The binder covered a largely nonpolar surface of a NIPSNAP domain-containing protein from Micrococcales, where aromatic side chains from the target's strands and a helix lay beside a proline-rich loop, with charged residues around them.

Target sequence: MIVEMTRFRVRPGAEERAAEWMNFLRSNPEAFRETLEPEQMYVETIFSEVLDSVMYLYWYSVQGEGRRSVLESEHWLDAKHLEFWRECIDPEFPPQELTPQVHMAPERVEAAMRPRG

Starting minibinder of 66 residues: MSEEEEAERRIRRAERRLRVARELMRRYASPGGEKPSKSMTIFIKALIEALEDLIAELRAFLRRRR

Predicted starting complex, target first:
């Protein structure tokens, strides 16, 4: 199981588009959920903050090691997701990967975060 | 510093970054290697595409000036 937290910078001027991106995901929960199973994505949470007038997006995820790459997906939501990514995320800012220190869930929750077979 | 010299400089920098990004993607695809997260995979792919587009645009600019 892999736990991740990574910060990305939003391109200057793309803040409204980034908000549209988050609304798009929130407005399509069933489709979004469909993309998670092939990737063994047990939790995917996106955070935002504005710090010194700069917008950042953070990806927190808990994912299985037998996962299929999102790049292999033919799902329409993933295609739209990648389009938003290109429009909103600043390629000149190195992603900042945080090191997990402590990760814990109740035993019954952890049991559900396992490959089905 | 001329616009042409600046464009050439930007091309060389973008080409170096592109080689590094492509090599990183190949390493992550290797059997037994540490796989990147979903977000990092998407970021590296988007970076490769952005660098390819930038290089193409700068080369077209230089062709028009020759």
């Amino acid at each position: 199981m892999i736990v991740e937290m990574t910060r990305f910078r939003v391109r200057p001027g793309a803040e409204e588009r980034a908000a549209e991106w988050m609304n798009f995901l929130r407005s399509n929960p069933e489709a979004f959920r469909e993309t998670l199973e092939p990737e063994q994505m047990y939790v995917e949470t996106i955070f935002s903050e504005v710090l010194d007038s700069v917008m950042y997006l953070y990806w927190y995820s808990v994912q299985g090691e037998g996962r299929r790459s999102v790049l292999e997906s033919e799902h329409w939501l993933d295609a739209k997701h990648l389009e938003f990514w290109r429009e909103c995320i600043d390629p000149e800012f190195p992603p900042q990967e945080l090191t997990p220190q402590v990760h814990m869930a109740p035993e019954r929750v952890e049991a559900a975060m396992r490959p089905r077979g | 510093m001329s616009e042409e010299e600046e464009a050439e400089r930007r091309i060389r920098r973008a080409e170096r970054r592109l080689r590094v990004a492509r090599e990183l993607m190949r390493r992550y695809a290797s059997p037994g290697g540490e796989k990147p997260s979903k977000s990092m995979t998407i970021f590296i792919k988007a970076l490769i595409e952005a660098l390819e587009d930038l290089i193409a645009e700068l080369r077209a600019f230089l062709r028009r000036r020759r």

The binder's second helix made most of the contacts. Its I42 and F43 both rested on target W85, while its K38 and E49 formed salt bridges. Arginines on the first helix reached target E92, and the loop between the helices met target R67. All structures and effects described here were computed from predictions of the binding interface, and none was measured.

The first mutant changed I to V at position 42, where the isoleucine lay against target V70, L82 and W85. Computed binding was essentially unchanged, and the starting sequence remained the working design. Valine, one carbon smaller, kept target L82 and W85 but no longer reached V70. Binder T41 now touched that residue, which may have offset the loss.

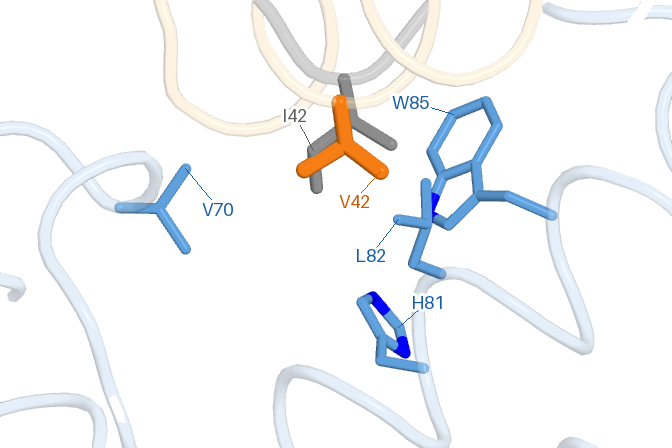
The change of I (gray) to V (orange) at position 42 is shown with target V70, H81, L82 and W85 (blue). In every panel, a dashed line is a polar contact in that particular model; the text counts only contacts that most of the models share.

The same isoleucine was replaced in a change of I to F at position 42. Predicted affinity was higher, and this mutant became the working design. The ring kept target V70, L82 and W85 and extended to D78 and H81, suggesting that it filled space the smaller side chains had left open. The gain came despite the loss of a hydrogen bond between binder S39 and target E4.

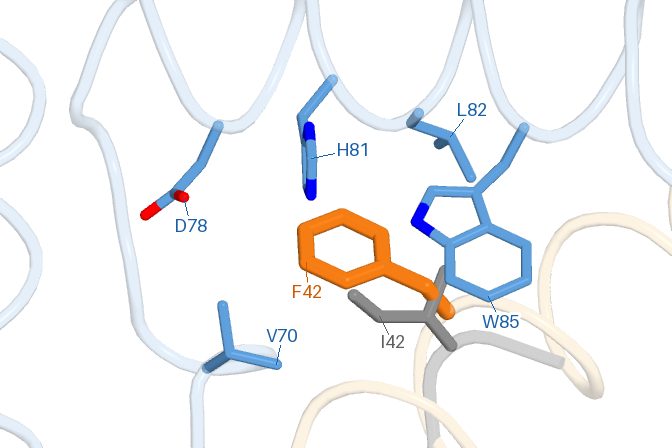
The change of I to F at position 42 is shown among target V70, D78, H81, L82 and W85.

The next mutant combined S to N at position 39, L to I at position 47 and E to W at position 49. The serine sat against target F8, W59 and W85, the leucine grazed P91, and the glutamate paired with R86. The combination ranked worse and was set aside. Although the asparagine hydrogen-bonded to target W59 and the isoleucine settled on P91, the tryptophan met R86 without a salt bridge. Losing that charge pair may have outweighed the gains, but no change was tested alone.

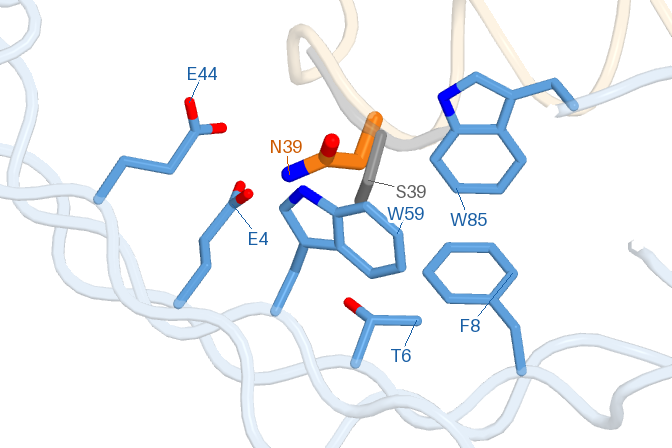
Target E4, T6, F8, E44, W59 and W85 surround the change of S to N at position 39.

Another mutant carried K to M at position 45, L to A at position 47 and A to G at position 50. The lysine touched target L82, the leucine only brushed P91, and the alanine had no lasting partner. Computed binding went up sharply, and all three changes entered the working design. Methionine spanned target L71 and L82, the new alanine rested on P91, and glycine lightly touched R11 and P91. Binder R10 gained a salt bridge to target E92, while binder R17 gave up its own and lay against target E92 and P94. An uncharged chain plausibly suited the two leucines, and smaller residues may have let the helix fit the target's loop, though the credit could not be divided.

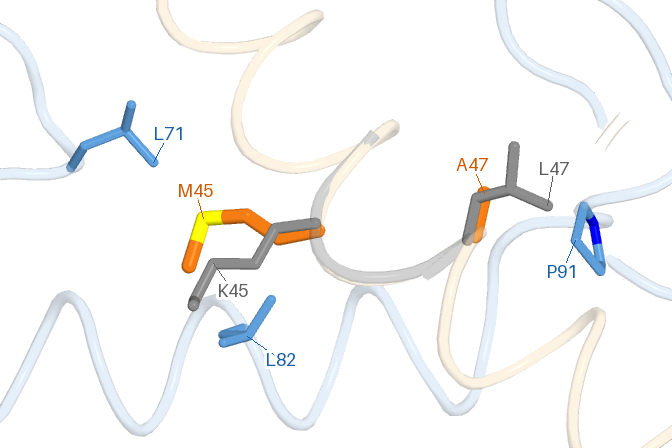
The changes of K to M at position 45 and L to A at position 47 appear with target L71, L82 and P91.

A change of L to M at position 51 replaced a side chain that rested on target P91. Predicted affinity was much lower, so leucine stayed. Methionine found no stable contact, binder A47 also left target P91, and binder R17 left target P94. New salt bridges formed elsewhere without making up the difference. The branched leucine may have seated this end of the helix in a way the more flexible methionine could not.

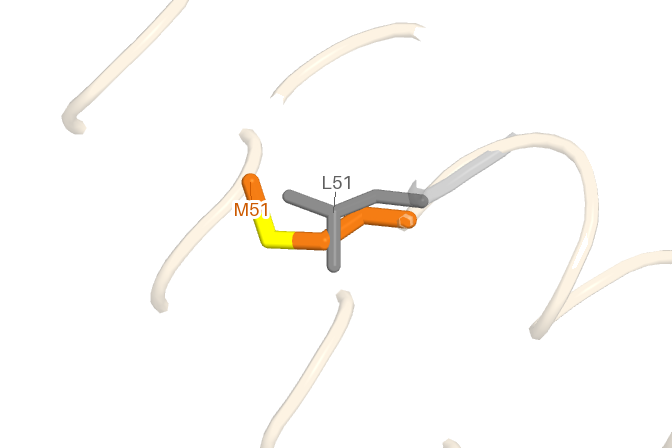
The change of L to M at position 51 is shown with the earlier binder laid onto the new pose and no target residue near enough to draw.

The following mutant joined A to Y at position 29, K to A at position 35 and L to F at position 51. The alanine had skimmed target L71, the lysine had made backbone hydrogen bonds with R67, and the leucine had touched P91. The predicted effect was negative, and the changes were dropped. Tyrosine reached target S69 and L71, alanine kept only part of the bonding to R67, and phenylalanine covered P91 and E92. Binder A47 again lost target P91, so the larger ring may have disturbed the fit nearby.

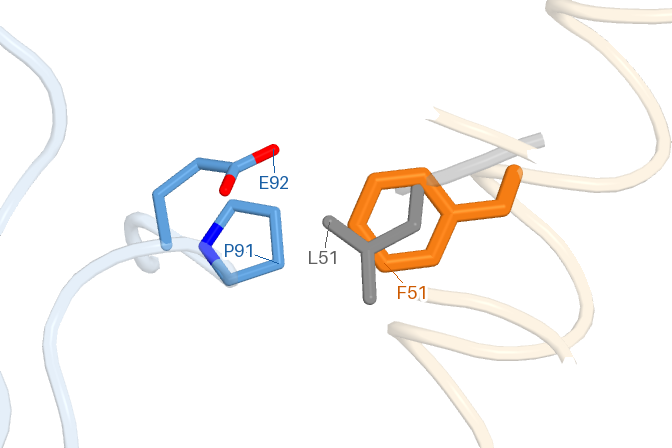
The change of L to F at position 51 is drawn beside target P91 and E92.

Changes of R to H at position 10, Y to W at position 28 and E to D at position 49 came together. The arginine and glutamate had formed salt bridges with target E92 and R86, respectively, and the tyrosine had grazed L71. Computed binding went down, leaving the working design as it was. Neither histidine nor tryptophan held a contact, and aspartate touched target R86 without the bridge. The shorter side chains at positions 10 and 49 probably lacked the reach for those charge pairs.

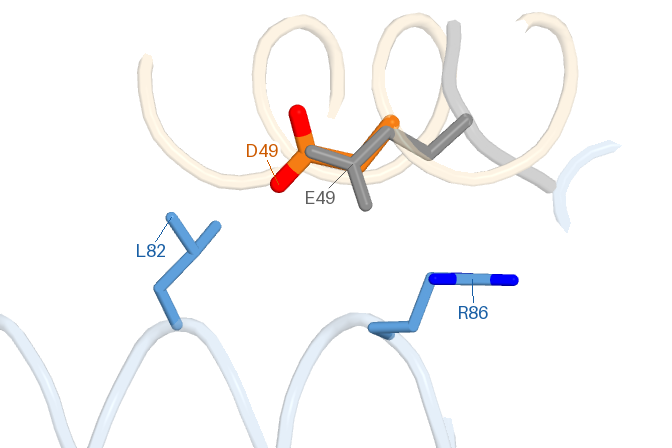
Target L82 and R86 accompany the change of E to D at position 49.

In the binder's loop, K to R at position 35 altered the residue hydrogen-bonded to target R67. This mutant ranked about the same and was not kept. Arginine preserved the bonds, as might be expected of bonds involving backbone atoms. It also lay against target R67, where added contact may have been cancelled by repulsion between positive charges.

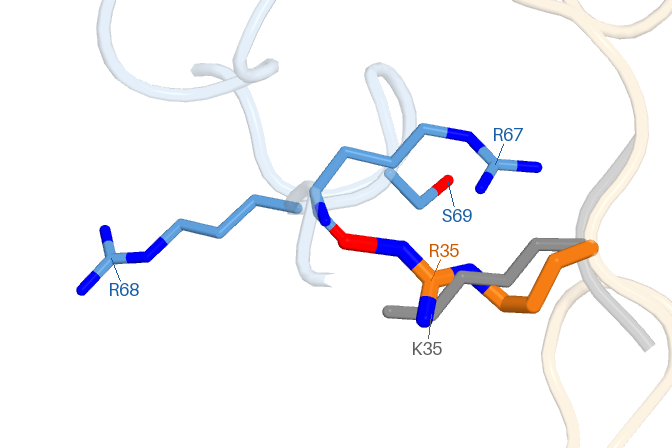
The change of K to R at position 35 is shown near target R67, R68 and S69.

A change of T to V at position 41 swapped a hydroxyl for a methyl group on a residue touching target V70 and L71. Predicted affinity hardly moved, and threonine was retained. The similarly shaped valine touched the same residues, suggesting that shape counted for more than polarity here.

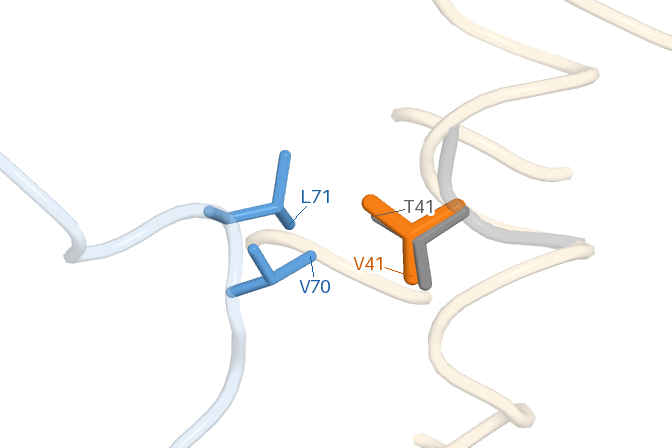
The change of T to V at position 41 appears beside target V70 and L71.

The next mutant brought together R to Y at position 17, F to Q at position 43 and A to L at position 47. The arginine had contacted target E92 and P94, the phenylalanine had nestled among F8, W85, I89, P91 and P95, and the alanine had met P91. It ranked far worse and was discarded. Tyrosine and leucine made no lasting contact, while glutamine hydrogen-bonded to target W85 but lost I89 and P91. A polar amide probably suited this nonpolar pocket poorly, although all three positions lost contact with the target's loop.

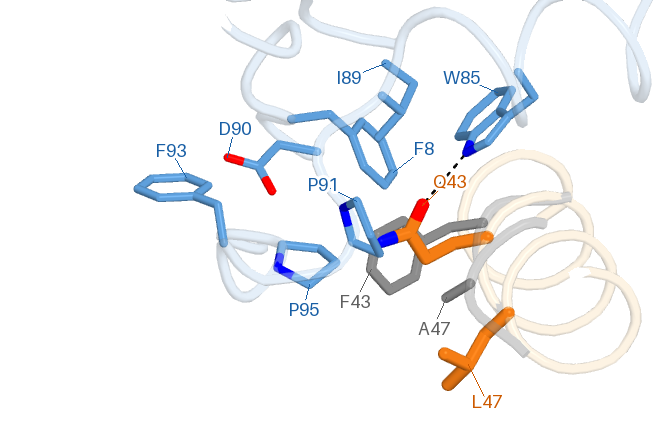
The changes of F to Q at position 43 and A to L at position 47 are drawn with target F8, W85, I89, P91 and P95.

A change of P to D at position 36 replaced a loop residue in only glancing contact with target R67. The predicted effect was strongly negative, and proline stayed. Aspartate formed a salt bridge with target R67, yet farther away binder R10 lost its bridge to target E92 and binder R17 left target P94. Because proline restricts the backbone, it may have mattered mainly by shaping the loop and thereby positioning the helices.

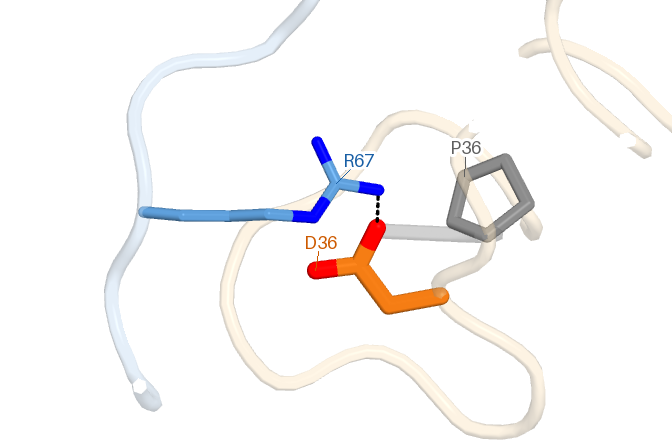
The change of P to D at position 36 is shown with target R67.

On the first helix, M to Y at position 25 exchanged a side chain lying on target L71. Computed binding held level, and the change was not adopted. Tyrosine lay on the same leucine, which apparently accepted either a ring or a flexible nonpolar chain.

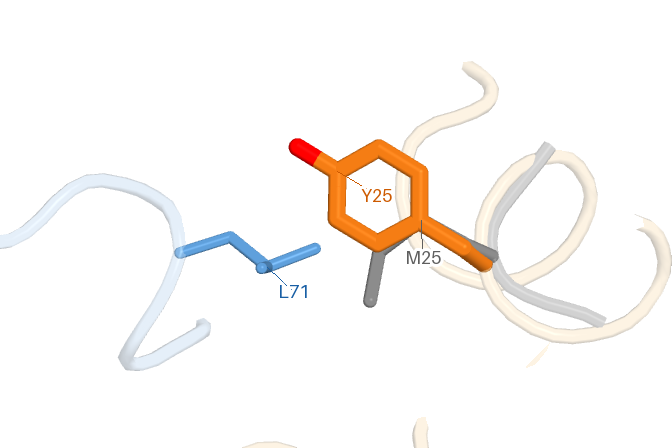
Target L71 is drawn next to the change of M to Y at position 25.

Another mutant combined R to K at position 10, Y to R at position 28 and F to W at position 43. The original residues had, respectively, paired with target E92, brushed L71 and filled the pocket by F8 and W85. Predicted affinity was far lower, and none of the changes was kept. Lysine lost target E92, the new arginine reached S69 and L71, and tryptophan held most of the pocket but not I89. Binder M40 also left target F8. The larger ring may have fitted poorly, though the lost salt bridge could also have contributed.

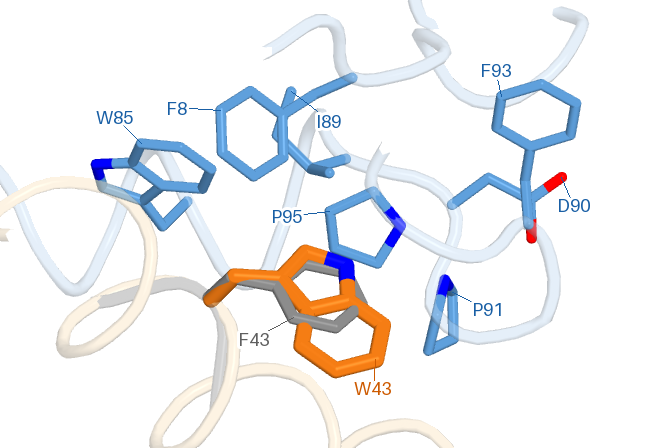
The change of F to W at position 43 is shown among target F8, W85, I89, P91 and P95.

Changes of K to R at position 38, S to N at position 39 and L to V at position 51 followed. The lysine had bridged target E39 and E44, the serine had adjoined F8, W59 and W85, and the leucine had rested on P91. Computed binding went down steeply, so the working design stood. Arginine kept the bridges and added one to target D78, and asparagine again bonded to W59, but valine fell short of P91. The extra polar bonds, which carry a cost in shedding water, seemingly could not replace the lost nonpolar contact.

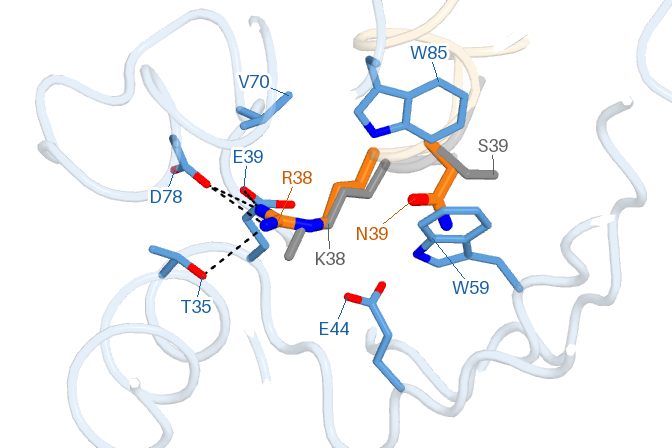
The changes of K to R at position 38 and S to N at position 39 appear with target T35, E39, E44, W59, D78 and W85.

A further mutant carried K to R at position 35, F to I at position 43 and E to K at position 49. The lysine had bonded to target R67, the phenylalanine had stretched from F8 to P91, and the glutamate had paired with R86. This set ranked much worse and was left behind. The loop's hydrogen bonds survived, but isoleucine missed target P91 and the new lysine scarcely met R86. Since the change at position 35 had been neutral alone, the missing ring and the reversed charge were the likelier causes.

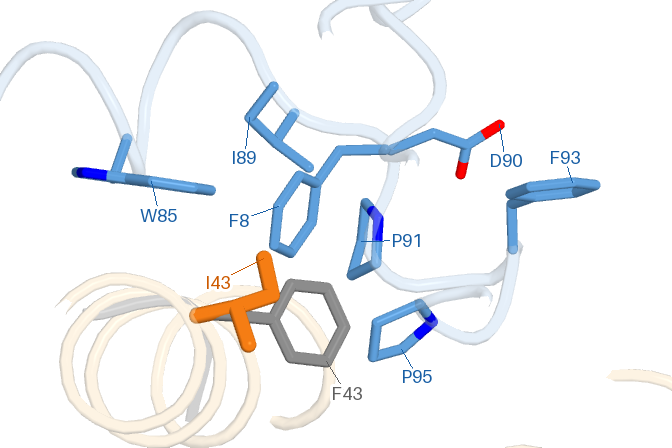
Target F8, W85, I89, P91 and P95 frame the change of F to I at position 43.

A change of M to W at position 40 enlarged a residue touching target F8 and P95. The predicted effect was neutral, and methionine remained. Tryptophan kept only target P95, and the contacts did not explain why losing F8 cost so little.

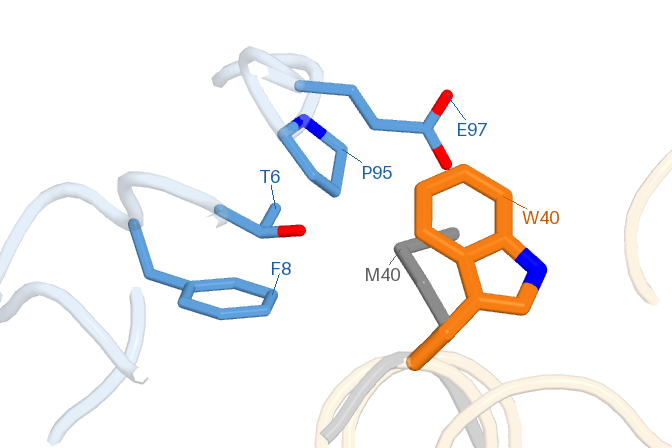
The change of M to W at position 40 is drawn with target T6, F8, P95 and E97.

Changes of R to L at position 10, S to D at position 39 and F to V at position 42 were made together. The arginine had paired with target E92, the serine had sat against F8, W59 and W85, and the phenylalanine had spanned V70, D78, H81, L82 and W85. Predicted affinity was markedly lower, and the mutant was rejected. Leucine held no contact, aspartate brought a negative charge close to target E44, and valine retained only L82 and W85. The earlier single changes at position 42 suggested that removing the ring explained part of the drop, and charge repulsion may have added to it.

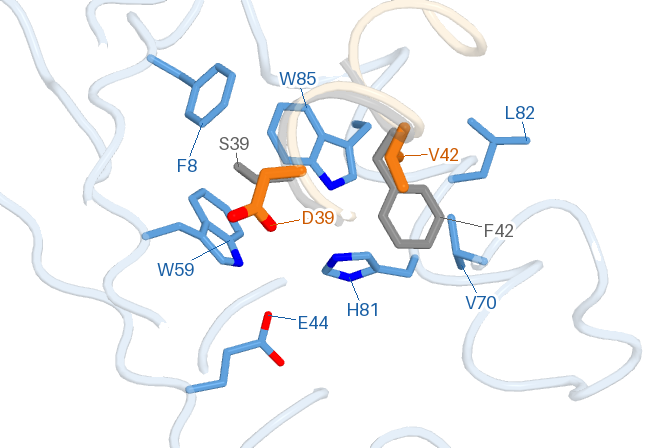
The changes of S to D at position 39 and F to V at position 42 are shown with target F8, E44, W59, V70, H81, L82 and W85.

The best design overall carried I to F at position 42, K to M at position 45, L to A at position 47 and A to G at position 50. It ranked far better than the start, and its interface was predicted with confidence.

Final sequence: MSEEEEAERRIRRAERRLRVARELMRRYASPGGEKPSKSMTFFIMAAIEGLEDLIAELRAFLRRRR

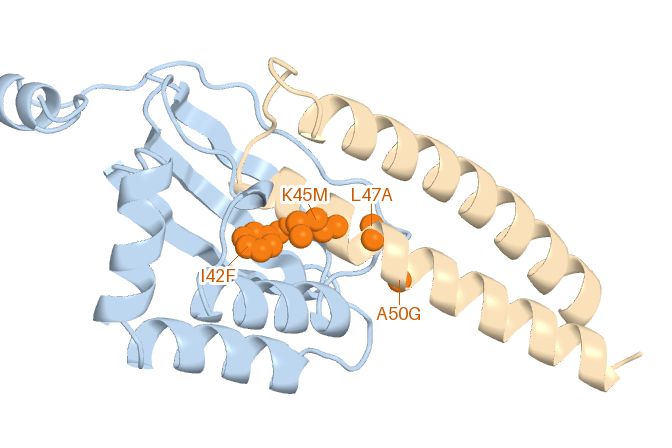
The final complex is shown with the target in pale blue, the binder in pale orange and the side chains that differ from the start as orange spheres.

The predictions favored a helix with phenylalanines at binder positions 42 and 43, both against target W85. The ring at 42 was supported by a single change, whereas glutamine, isoleucine and tryptophan at 43 fared poorly in mutants that also carried other changes. Methionine at 45, over target L71 and L82, was favored as a group with small residues at 47 and 50, facing target P91. Leucine at 51 and proline at 36 were preferred to every replacement tried. Binder positions 25, 35, 40 and 41 each tolerated a substitution without gain.

Around this core, the predictions favored keeping serine at binder position 39 and long, complementary charged side chains: lysine at 38 for target E39 and E44, glutamate at 49 for target R86, and arginines at 10 and 17 near target E92. That evidence came from combined changes, as did the case against an acid at 39 or a base at 49. Above all, the predictions argued against loosening the binder's fit along the target's loop from P91 to P95, a loss that new salt bridges and hydrogen bonds repeatedly failed to repay.